# Nanobody mutations against an Akanthomyces cell wall galactomannoprotein

Target, cell wall galactomannoprotein from Akanthomyces: MKALSIAVFALAASVFGMPSSERAVRDDTLHSVNDLSDHLASGLSDVRTNTGAINATISDFKSGHISKDEASTQVAQQFELVNVKLSVILETILGSVGLDVDGANLDKLLGGTTELFSEVLYTVKGVITTLGLSKTLSAAVNAIVCVLGDLTKALGEILGKVLPNLLPTLVNTLKNLVQKLRTGLLSGLLSPVLRDLASILDGLAH

Starting nanobody, numbered sequentially along the chain: QVQLQESGGGLVQPGGSLRLSCAASGTDDRLLYLGWYRQAPGKERELVASIYVSGRAKYAESVEGRFTISRDNVKNTLYLQMNSLKPEDTAMYYCRDEFRGSWGQGTQVTVSS

Modelled complex:
Amino acid sequence: MKALSIAVFALAASVFGMPSSERAVRDDTLHSVNDLSDHLASGLSDVRTNTGAINATISDFKSGHISKDEASTQVAQQFELVNVKLSVILETILGSVGLDVDGANLDKLLGGTTELFSEVLYTVKGVITTLGLSKTLSAAVNAIVCVLGDLTKALGEILGKVLPNLLPTLVNTLKNLVQKLRTGLLSGLLSPVLRDLASILDGLAH
Amino acid sequence: QVQLQESGGGLVQPGGSLRLSCAASGTDDRLLYLGWYRQAPGKERELVASIYVSGRAKYAESVEGRFTISRDNVKNTLYLQMNSLKPEDTAMYYCRDEFRGSWGQGTQVTVSS
Repeated sequence: MKALSIAVFALAASVFGMPSSERAVRDDTLHSVNDLSDHLASGLSDVRTNTGAINATISDFKSGHISKDEASTQVAQQFELVNVKLSVILETILGSVGLDVDGANLDKLLGGTTELFSEVLYTVKGVITTLGLSKTLSAAVNAIVCVLGDLTKALGEILGKVLPNLLPTLVNTLKNLVQKLRTGLLSGLLSPVLRDLASILDGLAH
Repeated sequence: QVQLQESGGGLVQPGGSLRLSCAASGTDDRLLYLGWYRQAPGKERELVASIYVSGRAKYAESVEGRFTISRDNVKNTLYLQMNSLKPEDTAMYYCRDEFRGSWGQGTQVTVSS
């Protein structure tokens, strides 16, 4: 948290209240759709450190190396870090103005967004399936889904303005991902968790 | 259309305090990134403080430690608590939806003995 927060926060904070020379080197905003794609890919890589740790904790639990309570505590701590990393992704997007669409690789943008959401949501599903939804895990999971909802709104607003033809495809892709997670075995556990995200996607589709 | 309306401005003596409010209407969704700006007579409008939906805030150096930005996501309301006010803080204060670019109409703050 400290190192990641300090680096990103320092870049973001340098725009406000800092000398003009430091503003000239600020790189905490996105300038193009390709920058957005790269930002999402970098964010996915950062998040995979934590989802990897969660998967290792689940494996330790299944092997009997740690108790359910120990696993739940470790997973909740990792979800807090995922929430921080997703919040950094979101804040960089929210600070961005006027994305250049020239030369945009739309497949990379769609794929990167889908992969980020899939990584996080399938990790949440794996945790709930294996450990259930304790009070500690419930709070952490709800925070993750909340920030994914905020990210969905931010992406929807940006893409609606600069790439309106891509927006329906992105929304439908994410809706299909969410519906796949809400149906099937254990859907009763996932459906309330994903309700707000599903509602946001329905709003963007119209 | 999101509409923003500021309130809480007024005349106050140096060293005093004011609390500005900005009510958002026209949406049920919480706004993702909000800011307070000010414009003194003869000067450019400048950012005073901003706050993300997460509650993480940033401040201009001139107000850090004296001003506190906050938000109530349930009421969709943005606040600016201004303490230890100085004559240099005299300005029209504006609330802004930083992400969508919408502005409020402003509320006047005057710090004078």

All structures here were computed rather than measured, and each change in binding reflects how a structure prediction model scored that mutant's interface.

## Polar contacts with the target's E157 and E91

The CDR3 mutation R100H lowered computed binding. The binder's R100 had formed a salt bridge with the target's E157, whereas histidine only grazed that glutamate, and the pose shifted. Being shorter and mostly uncharged, histidine probably could not replace the ion pair. The starting design remained the template.

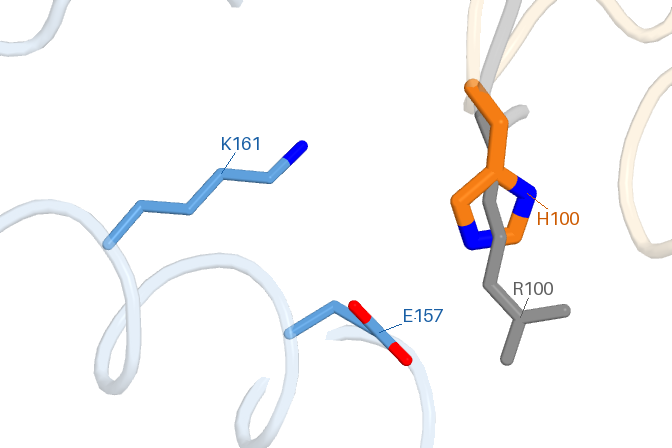
R100H near the target's E157 and K161, with the old side chain in gray, the new one in orange and target residues in blue. These views use one predicted model apiece and draw its polar contacts as dashes; only those that persist from model to model count as bonds in the text.

With S54T in CDR2, predicted affinity was higher. Threonine kept the serine's hydrogen bond to the target's E91 and also packed against E91 and S87. As the pose adjusted, the binder's L32 gained contact with the target's K153. The added methyl group seems to have improved the fit without sacrificing the hydroxyl. This mutant became the template.

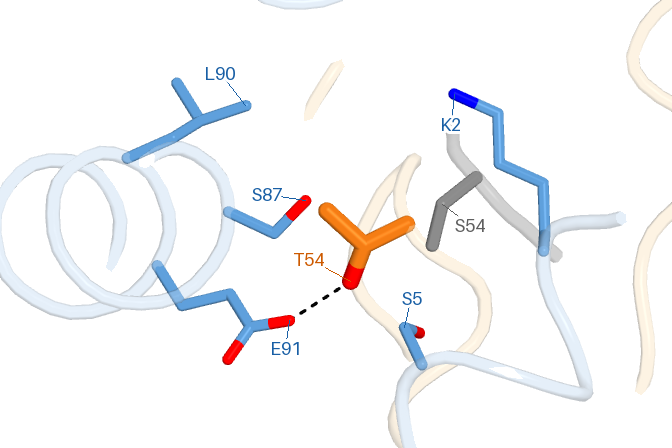
S54T with the target's S87, L90 and E91.

## Side chains around the target's L94 and E91

Combining Y33V in CDR1 with Y52R in CDR2 sent computed binding sharply down. Both tyrosines had rested on the target's L94, with Y52 also lying against E91. Valine hardly reached L94, while arginine kept that contact and formed a salt bridge and a backbone hydrogen bond with E91. In the shifted pose, the binder's T54 traded target S87 for L90, and its F99 lost target A154. The new polar bonds apparently did not make up for the lost ring packing, though the pair could not show which mutation cost more.

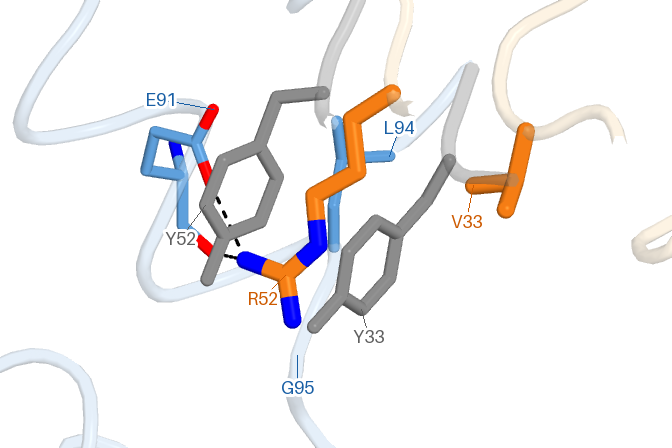
Y33V and Y52R with the target's E91, L94 and G95.

The mutant carrying Y33F and Y52S was far inferior by the score. It had no reliable pose, so its contacts could not be read. Phenylalanine preserved a ring at binder position 33, but serine removed the one that had covered the target's E91 and L94. That made Y52S the likelier cause, although it was not tested alone.

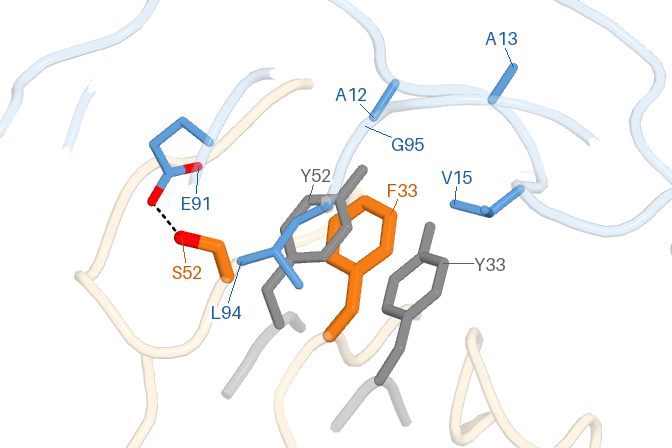
Y33F and Y52S beside the target's E91, L94 and G95.

Predicted affinity was much lower for V53F with T54Y, both in CDR2. In the template, V53 lay against the target's D150, and T54 packed on S87 and E91 while hydrogen bonding to the latter. The model could not place the mutant with confidence. Two adjacent aromatic rings may have been too bulky for a surface that had accommodated small branched side chains.

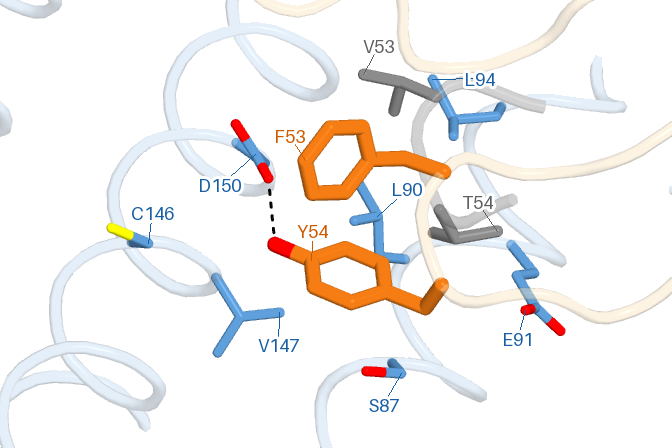
V53F and T54Y among the target's S87, L90, E91 and D150.

Y52F alone left computed binding essentially unchanged. Despite a shift in pose, phenylalanine lay against the target's E91 and L94 just as tyrosine had. This suggested that the ring did the work and the hydroxyl was dispensable. The template kept Y52.

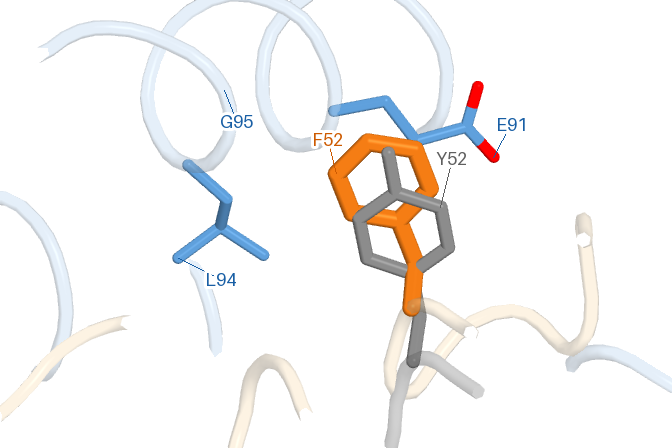
Y52F with the target's E91, L94 and G95.

## CDR1 and CDR3 along the target's D150 to K161

Computed binding fell steeply with the CDR1 mutation R30Y. Arginine had made a salt bridge with the target's D150, and the tyrosine mutant had no dependable pose. A rigid, neutral ring cannot supply that charge pairing, which was the most plausible reason for the drop.

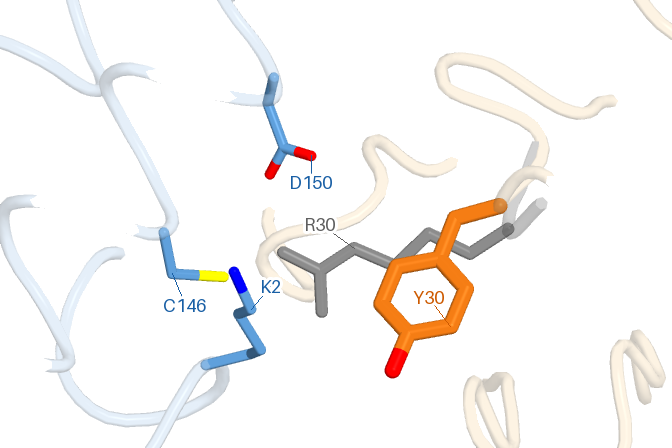
R30Y laid onto the template's pose, near the target's C146 and D150.

D29E together with Y52F was about level with the template by the score. The pose moved, but the binder's E29 retained the aspartate's salt bridge to the target's K153, and F52 again met the target's E91 and L94. Either acid length appeared acceptable at position 29. Neither mutation was carried forward.

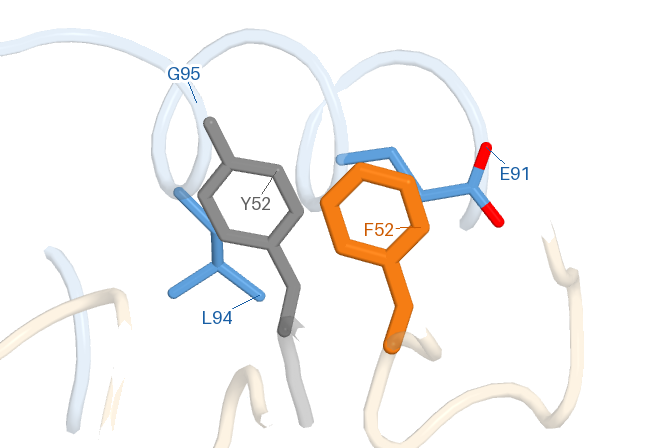
The Y52F mutation of this pair, with the target's E91, L94 and G95.

For R30I with F99V, predicted affinity was far lower, and no trustworthy pose emerged. Isoleucine removed the charge that had paired with the target's D150. Valine shortened a CDR3 side chain that had spanned the target's L94, A154, E157 and I158. Given the R30Y result, losing the arginine might have been enough, so the effect of valine remained unknown.

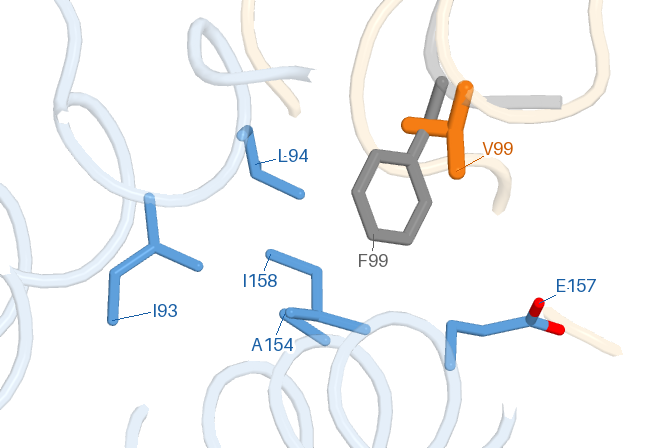
F99V laid onto the template's pose, among the target's L94, A154, E157 and I158.

F99L made no appreciable difference to computed binding. Leucine lost the target's A154 but still packed on L94, E157 and I158. In the shifted pose, position 99 gained a backbone hydrogen bond to the target's K161, and the binder's R100 added packing against E157. These gains may have offset the smaller side chain, and an aromatic ring did not seem necessary here. The template was retained.

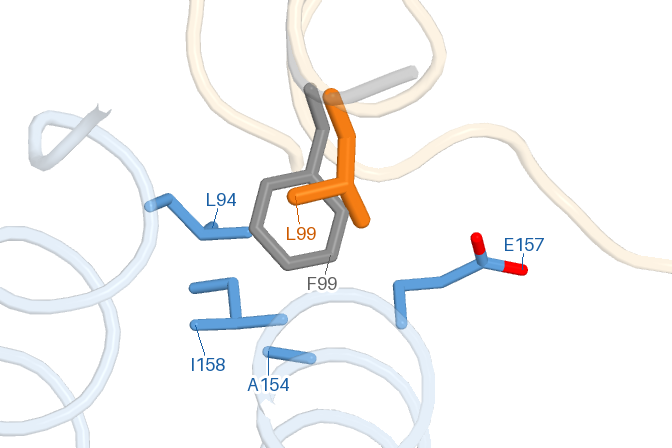
F99L with the target's L94, A154, E157 and I158, the old binder laid onto the new pose.

Pairing L32Q in CDR1 with Y52F drove computed binding far down. The binder's L32 had nestled among the target's L94, D150, K153 and A154. The mutant docked differently, with Q32 against the target's V88 and F52 against V88 and E91. Because Y52F alone had been neutral, L32Q was the probable cause: a polar amide would be poorly suited to the nonpolar surface of L94 and A154.

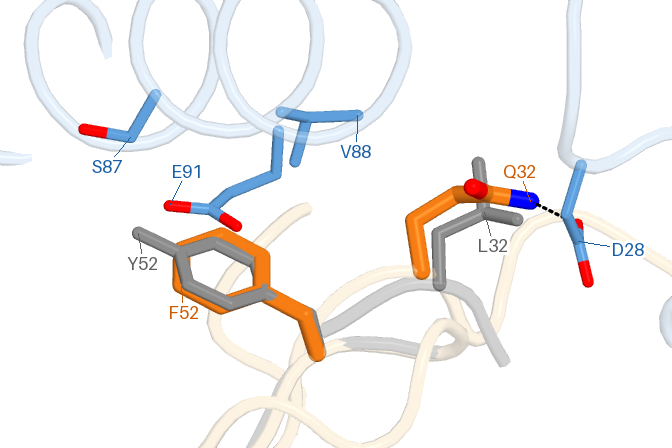
L32Q and Y52F with the target's S87, V88 and E91, the old binder laid onto the new pose.

## CDR2 and CDR3 across the target's surface

The mutant with S50L in CDR2 and F99I in CDR3 was superior by the score. S50 had made no consistent contact, whereas leucine packed against the target's V25 and R26. The pose shifted and the binder's framework joined in, with Y37 hydrogen bonding to target R26 and L47 meeting target E22 and V25. I99 kept the target's L94 and E157, gave up A154 and I158, and gained a backbone hydrogen bond to K161.

Since the similar F99L had been neutral, the wider interface around L50 was the more likely source of the gain, but neither mutation was isolated. Both were carried into the new template.

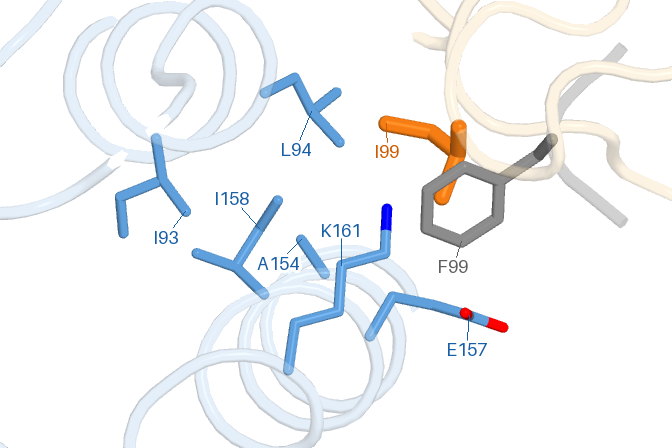
The F99I mutation of this pair, with the target's L94, A154, E157, I158 and K161.

V53L with R100N gave a much lower predicted affinity, and the model found no convincing placement. The binder's V53 had packed on the target's D150, and its R100 had paired with E157. Asparagine removed that positive charge, consistent with the decline seen for R100H. Leucine may also have crowded the D150 contact, but the two effects could not be separated.

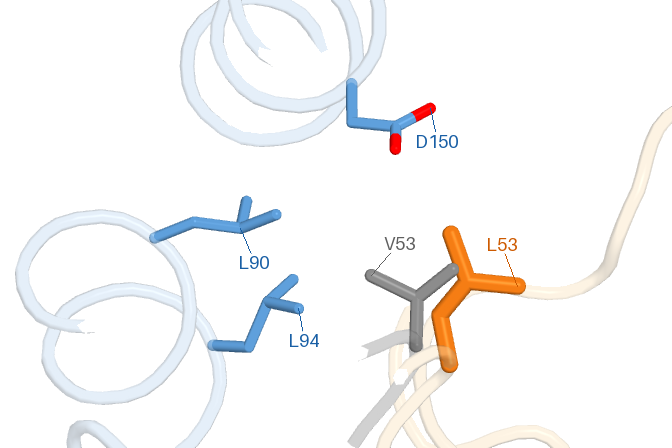
The V53L mutation of this pair, near the target's L90, L94 and D150.

Y52H was far inferior to the template by the score. Tyrosine's packing on the target's E91 and L94 gave way to an uncertain pose. Histidine is aromatic, but smaller and more polar than the tolerated phenylalanine, so the site appeared to need a larger, more hydrophobic ring.

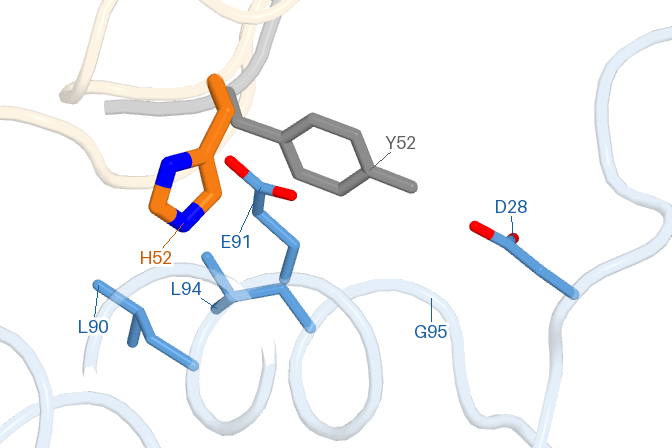
Y52H laid onto the template's pose, near the target's E91, L94 and G95.

With Y52R alone, computed binding also dropped heavily. No reliable pose remained to show whether arginine could pair with the target's E91, as it had alongside Y33V. A flexible, charged chain was probably a poor substitute for a flat ring against L94, and this may have contributed to that earlier double mutant's decline. The template stayed as it was.

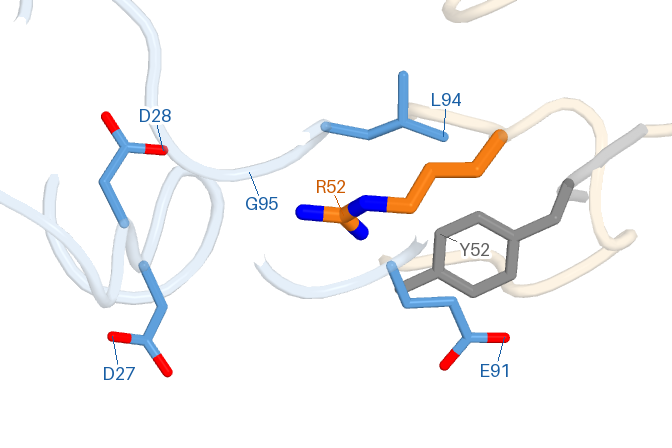
Y52R with the target's D28, E91, L94 and G95.

## What this target wants from a binder

The best design carried S50L, S54T and F99I. Its predicted affinity was much higher than that of the start, and its interface was modelled with confidence.

Final nanobody: QVQLQESGGGLVQPGGSLRLSCAASGTDDRLLYLGWYRQAPGKERELVALIYVTGRAKYAESVEGRFTISRDNVKNTLYLQMNSLKPEDTAMYYCRDEIRGSWGQGTQVTVSS

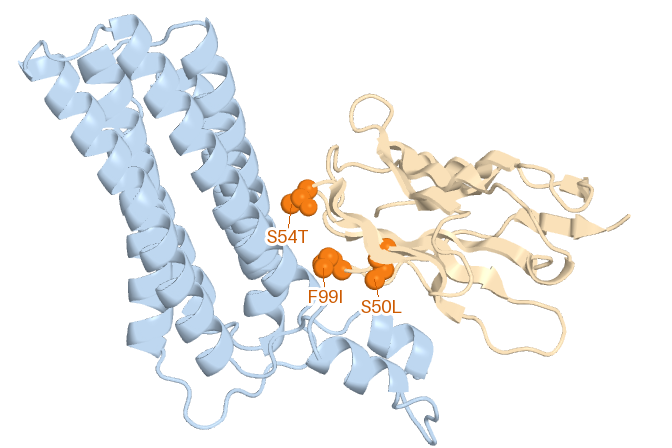
The final complex, with the target in pale blue, the binder in pale orange and the side chains that differ from the start as orange spheres.

The predictions favored nonpolar cover over the target's L94, supplied by binder positions 32, 33, 52 and 99. They supported leucine at 32 and tyrosine or phenylalanine at 52, while 99 accepted phenylalanine, leucine or, alongside L50, isoleucine. Y33 was only changed together with Y52, so its own requirements remained open.

Around that core, the predictions favored arginine at binder positions 30 and 100, facing the target's D150 and E157, and threonine at 54, offering both packing and a hydrogen bond to E91. Either acid served at binder position 29, although its salt bridge was absent from the final model.

The best design also reached the target's E22 to D28 region. The binder's L47 and L50 packed on V25 and R26, its Y37 and E98 made polar contacts with R26, and its R56 and K58 paired with D28. Of these binder positions, only 50 was varied.

The predictions argued against removing the charge at binder position 30 or 100, placing a polar residue at 32, putting histidine or arginine at 52, and introducing bulky rings at 53 and 54 together.